# Fitting a helical minibinder to a LysM domain-containing protein

A phenylalanine sat on a strand of the target, its aromatic ring among aliphatic side chains, with lysines and an acidic loop nearby. The target was a LysM domain-containing protein from unclassified Candidatus Gastranaerophilales, and its partner was a 92-residue minibinder.

Target sequence: MVDFNRVNDALENGANESDEVKIELITLSGIQNYTIEAGMTIKEFKETYDLDNVKIVNEDGDVMRSNDLFEADGKYFTSTPKKNG

Starting binder: SIRMESLVAELKALISYGFSLLIQLIEKAPEARQVIQMITDKMVDLKEVLNGEEELSEEELEELIREAEEVIAEIREKLGGFVAEIEAENNS

The starting design laid two helices across that ring, the target's Phe77. Each trial mutated the incumbent, the best binder so far. All structures and binding changes were computed predictions, not lab measurements.

## Where the helices met the strands

The first trial changed aspartate 41 to threonine on helix 2, where the aspartate had hydrogen-bonded to target Ser79. The predicted effect on binding was unfavorable, and the starting design stayed. The variant could not be placed reliably, but a branched, uncharged side chain may have suited the serine less well.

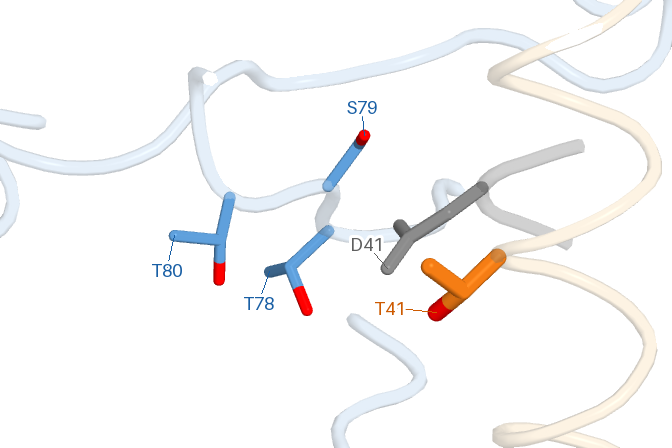
Aspartate 41 to threonine, with the old side chain gray, the new one orange, and target Thr78, Ser79 and Thr80 blue. Here and below, any dashes link polar atoms that lie close in one sampled model; the description keeps to bonds found in a majority of the models.

Next came isoleucine 23 to arginine on helix 1, with arginine 33 to leucine on helix 2. The isoleucine had rested against target Glu59 and Phe77, while Arg33 had touched target Leu28 and hydrogen-bonded to its backbone. The modelled hold tightened, making this the incumbent. Arg23 kept the old contacts and added a hydrogen bond to the backbone of Glu59, while Leu33 met target Gly30. Either mutation could have been responsible.

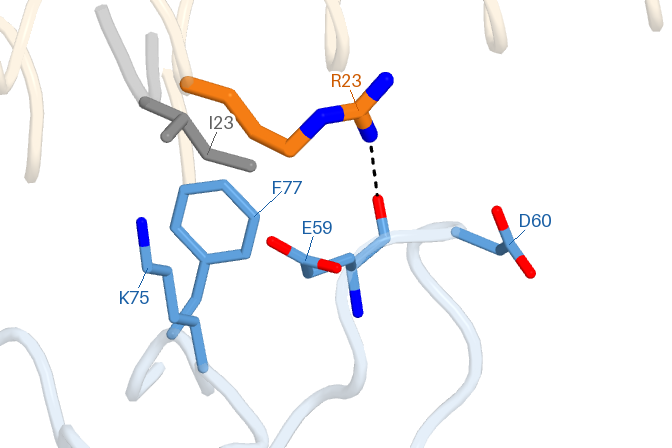
Isoleucine 23 to arginine, beside target Glu59, Asp60, Lys75 and Phe77.

Glutamate 27 to tyrosine, in a loop, was paired with aspartate 41 to glutamate. Glu27 had formed a salt bridge with target Lys75, and Asp41 had hydrogen-bonded to target Ser79 and the Thr80 backbone. The variant was predicted to bind worse and was dropped. Tyr27 leaned on Lys75 and hydrogen-bonded to target Glu24, while Glu41 only grazed the aspartate's partners. Losing the original polar contacts at either position may have hurt.

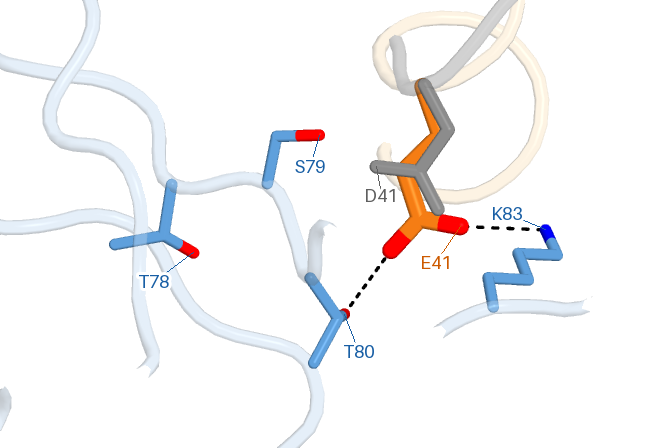
Aspartate 41 to glutamate, near target Thr78, Ser79, Thr80 and Lys83.

Glutamate 48 to aspartate shortened a helix 2 residue that had paired with target Lys55 and touched Val63. Incorporating it reduced predicted affinity, so it was set aside. The salt bridge survived, but the Val63 contact went, as did one between binder Phe19 and target Asp60. That packing may have mattered in this pose.

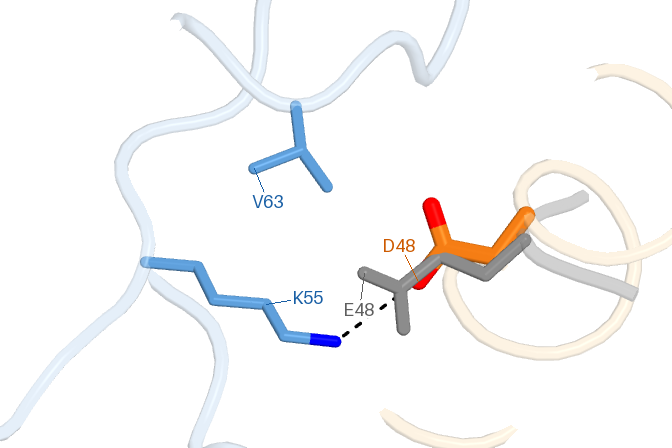
Glutamate 48 to aspartate, with target Lys55 and Val63.

## Around the target's ring and acidic loop

Leucine 22 to phenylalanine enlarged a helix 1 side chain lying against target Phe77. The computed effect was unfavorable, and leucine stayed. Phe22 still reached the ring, but binder Ile26 lost it and binder Arg23 stopped packing against target Glu59, suggesting that the bulk disturbed its neighbours.

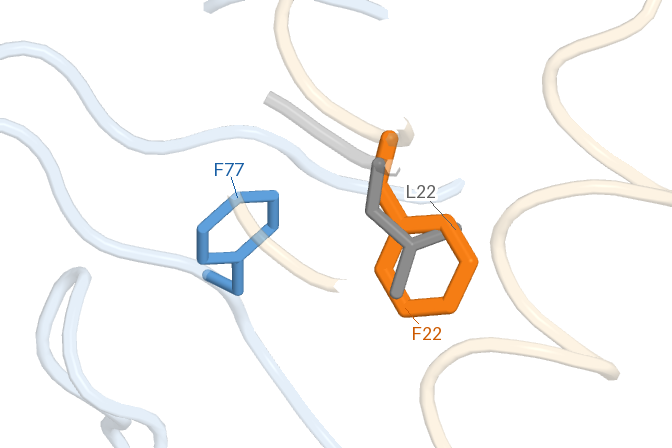
Leucine 22 to phenylalanine, beside target Phe77.

Isoleucine 15 to glutamine altered a helix 1 position with no consistent target contact. The predicted hold tightened greatly, and the variant became the incumbent. The binder shifted: Gln15 settled against target Phe77, binder Phe19 moved onto target Ile26 and Ile31, and binder Lys12 formed a salt bridge with target Asp60. The gain probably came from this broader reseating.

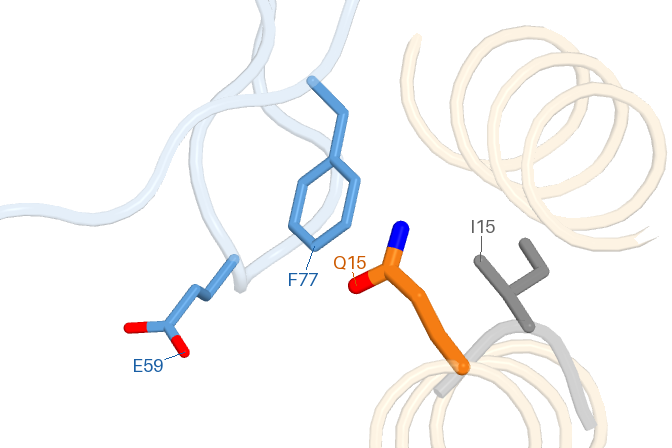
Isoleucine 15 to glutamine near target Glu59 and Phe77, with the old binder laid onto the new pose.

Methionine 43 to proline replaced a helix 2 residue nestled against target Asp60 and Gly61. The variant was predicted to bind far worse and was discarded. No dependable pose emerged. Proline lacks the backbone hydrogen bond donor a helix needs, so it probably distorted the helix besides removing methionine's packing.

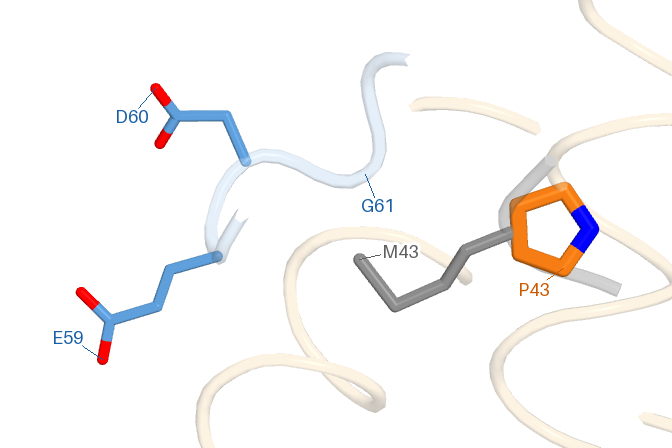
Methionine 43 to proline, by target Glu59, Asp60 and Gly61.

Phenylalanine 19 to valine trimmed a helix 1 residue touching target Ile26, Ile31 and Lys75. Incorporating it boosted predicted affinity, and it was carried forward. Val19 fitted against target Ile26 and Phe77, binder Arg23 reached target Ile31, and binder Glu54 paired with target Lys82. A smaller hydrophobic side chain apparently suited the shifted helix.

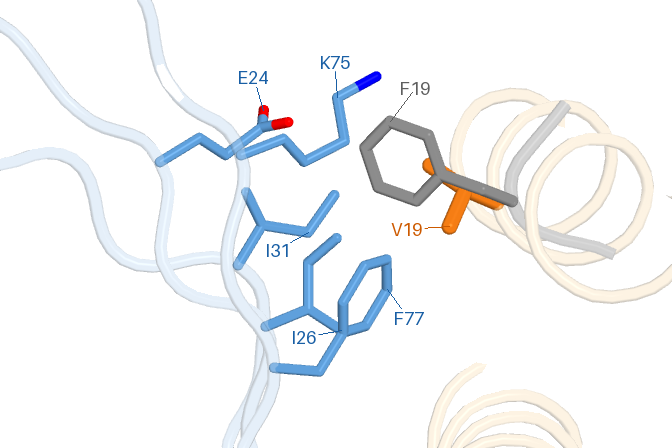
Phenylalanine 19 to valine, among target Glu24, Ile26, Ile31, Lys75 and Phe77.

Lysine 12 to isoleucine removed the helix 1 charge paired with target Asp60. The predicted effect was essentially null, so the incumbent stood. Ile12 still touched Asp60, suggesting that this salt bridge was dispensable on its own.

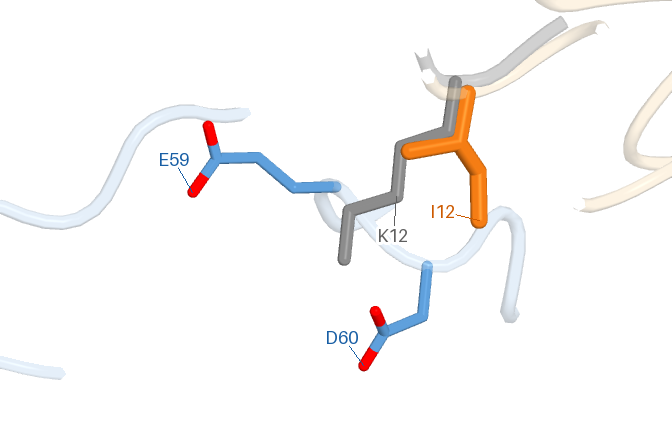
Lysine 12 to isoleucine, near target Glu59 and Asp60.

## Along the two helical faces

Leucine 33 to phenylalanine came with glutamate 53 to glutamine. Leu33 had covered target Leu28 and Gly30, and Glu53, in a loop, had formed a salt bridge with target Arg65. The modelled hold was about unchanged, and neither was kept. Phe33 covered the same residues while Gln53 lost steady contact. Both changes may have been harmless, or their effects may have cancelled.

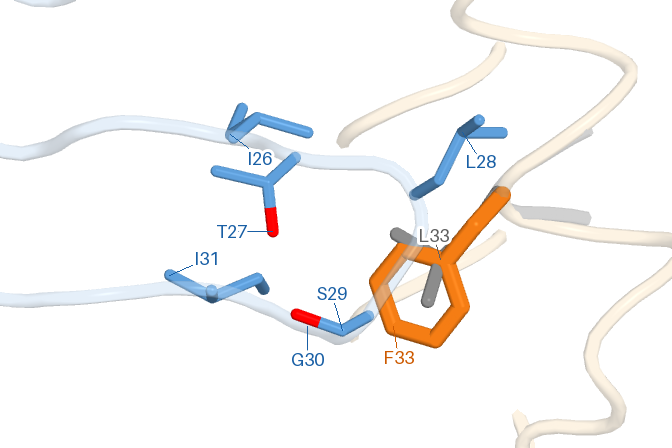
Leucine 33 to phenylalanine, along target Ile26 through Ile31.

Glutamine 37 to arginine lengthened a helix 2 residue that had touched target Leu28 and hydrogen-bonded to the Thr78 backbone. The variant was predicted to bind about as well and was not adopted. Arg37 added hydrogen bonds to target Thr78 and Thr80, but binder Asp45 lost its salt bridge to target Lys82, perhaps offsetting them.

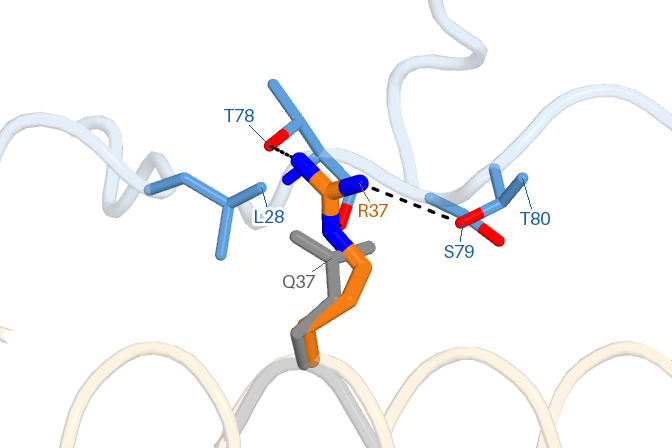
Glutamine 37 to arginine, with target Leu28, Thr78, Ser79 and Thr80.

Arginine 23 to glycine was combined with threonine 40 to histidine. Arg23 had paired with target Glu24 and touched Ile31, close to the like charge of Lys75. Thr40, on helix 2, had sat against target Val57 and Phe77. Incorporating both sharply reduced predicted affinity, and they were dropped. Gly23 made no lasting contact, while His40 kept Phe77, lost Val57 and hydrogen-bonded to the target's Thr78 backbone. Glycine's lost contacts and flexibility, or histidine's bulk, could explain the decline.

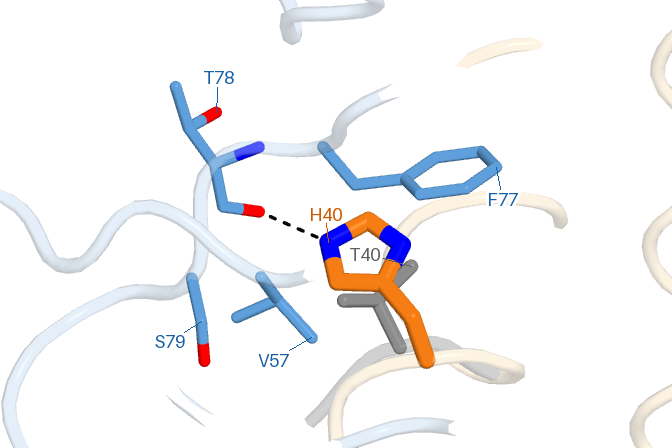
Threonine 40 to histidine, beside target Val57, Phe77, Thr78 and Ser79.

Glutamine 15 to leucine replaced the amide resting on target Phe77. The computed effect was strongly unfavorable, and glutamine stayed. The binder shifted, leaving Leu15 without a steady partner, moving Val19 onto target Asp60 and Gly61, and breaking the Lys12 salt bridge. Since neither leucine nor isoleucine engaged the target here, glutamine's polar tip or reach probably helped set the pose.

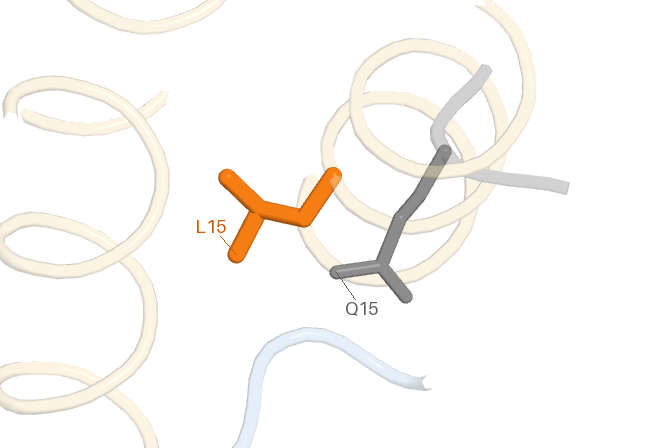
Glutamine 15 to leucine, with the old binder laid onto the new pose and no target residue near enough to draw.

## The rim of the interface

Lysine 12 to arginine and glutamate 53 to leucine changed the partners of target Asp60 and Arg65, respectively. The predicted hold loosened greatly, and the incumbent remained. Neither new residue kept steady contact, and binder Val19, Arg23 and Met43 each lost some packing. Each salt bridge had been lost earlier at little apparent cost, so the cause may have been their joint loss or these particular replacements.

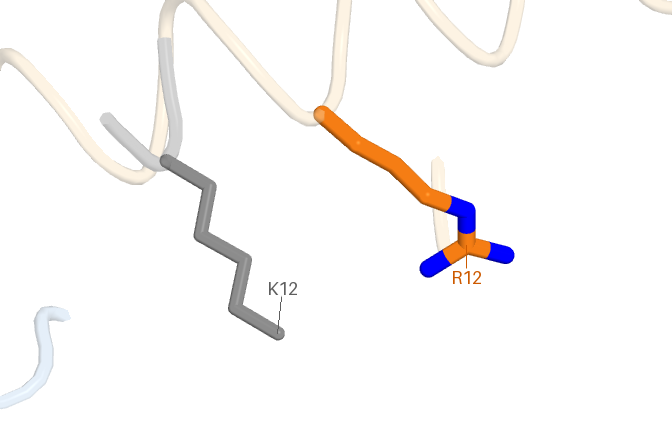
Lysine 12 to arginine, with the old binder laid onto the new pose and no target residue within drawing range.

Leucine 33 to serine put a small polar group where leucine had met target Leu28 and Gly30. The variant was expected to bind about as well, and leucine stayed. Ser33 kept Leu28, which binder Gln34 now also touched, suggesting a tolerant position.

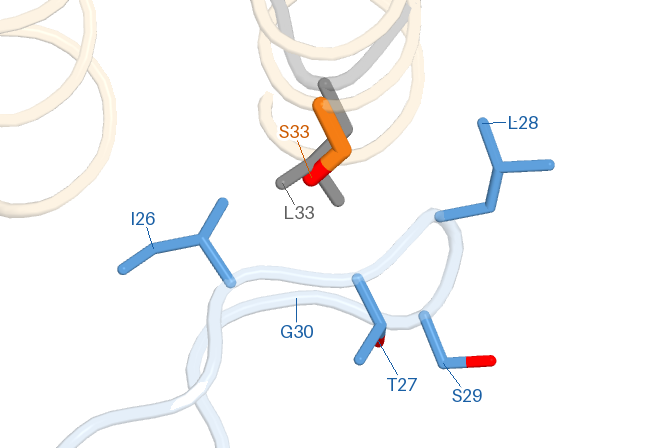
Leucine 33 to serine, along target Ile26 through Gly30.

Glutamate 54 to leucine removed a loop charge paired with target Lys82. Incorporating it hardly altered predicted affinity, and it was not retained. Leu54 found no regular partner, but binder Asp45 and Glu48 may have been enough for that lysine.

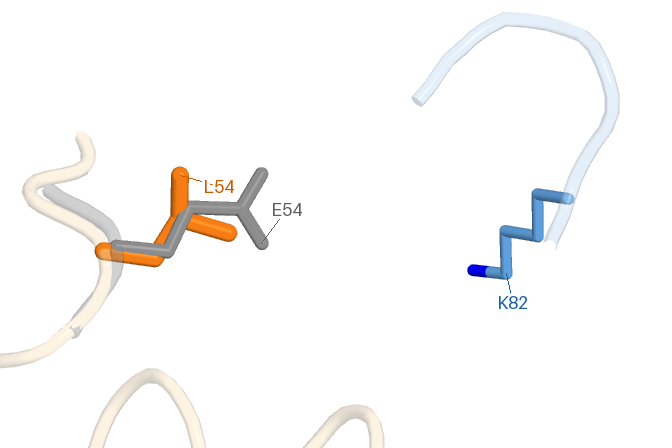
Glutamate 54 to leucine, near target Lys82.

Glutamine 34 to alanine cut back a helix 2 residue that had only brushed target Leu28. The computed effect was close to null, leaving the incumbent in place. Alanine brushed Leu28 too, so the longer side chain probably contributed little.

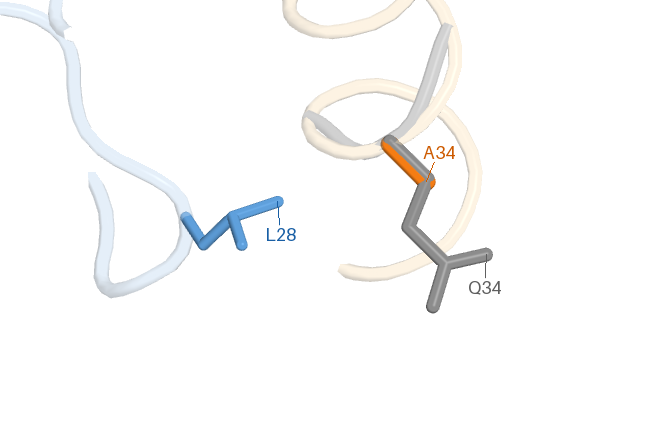
Glutamine 34 to alanine, beside target Leu28.

Glutamate 48 to arginine reversed a charge that had bridged target Lys55 and Lys82. The modelled hold was roughly unchanged, and glutamate stayed. Arg48 sat near both lysines, where repulsion would be expected, so the contacts did not explain this result.

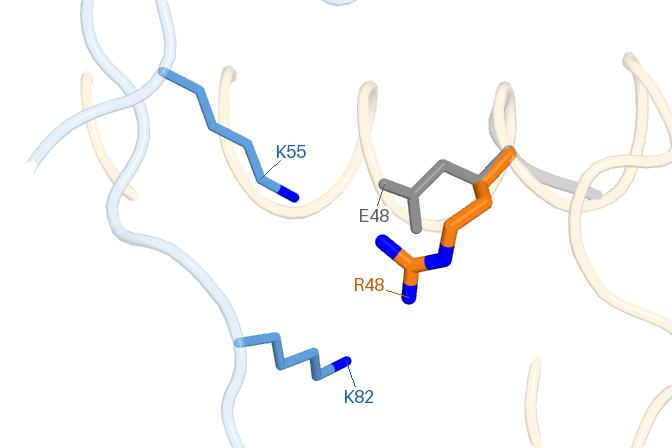
Glutamate 48 to arginine, with target Lys55 and Lys82.

## The whole interface

The best design combined isoleucine 15 to glutamine, phenylalanine 19 to valine, isoleucine 23 to arginine and arginine 33 to leucine. It was predicted to bind far better than the start, with a confidently modelled interface.

Final binder: SIRMESLVAELKALQSYGVSLLRQLIEKAPEALQVIQMITDKMVDLKEVLNGEEELSEEELEELIREAEEVIAEIREKLGGFVAEIEAENNS

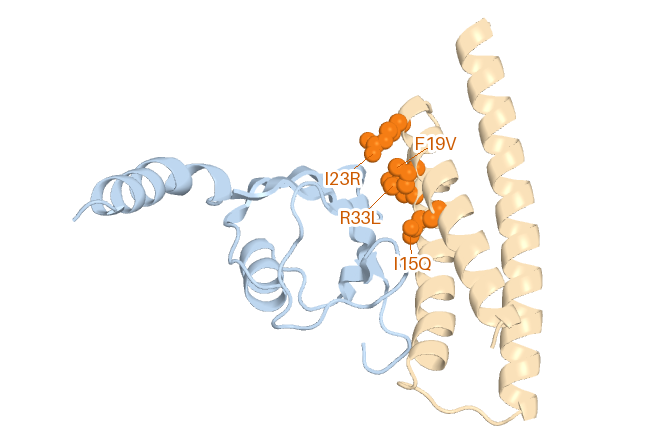
The final complex, with the target pale blue, the binder pale orange and side chains that differ from the start as orange spheres.

The predictions favored a binder that surrounded target Phe77 with modestly sized side chains: glutamine at 15 and valine at 19, supported by Ile36 and Thr40. Around these, they favored leucine at 22, arginine at 23 reaching target Glu24, aspartate at 41 hydrogen-bonding to target Ser79, and methionine at 43 against the acidic loop. Binder positions 23 and 40 were changed only alongside other mutations, and 36 never, so their preferences were less certain.

Binder positions 33, 34 and 37 tolerated substitution, and individual salt bridges at the rim appeared expendable. The predictions argued against leucine or isoleucine at 15, phenylalanine at 19 or 22, threonine at 41, proline within helix 2 and, at least in the earlier pose, aspartate at 48. They also strongly disfavored pairing Gly23 with His40, or Arg12 with Leu53.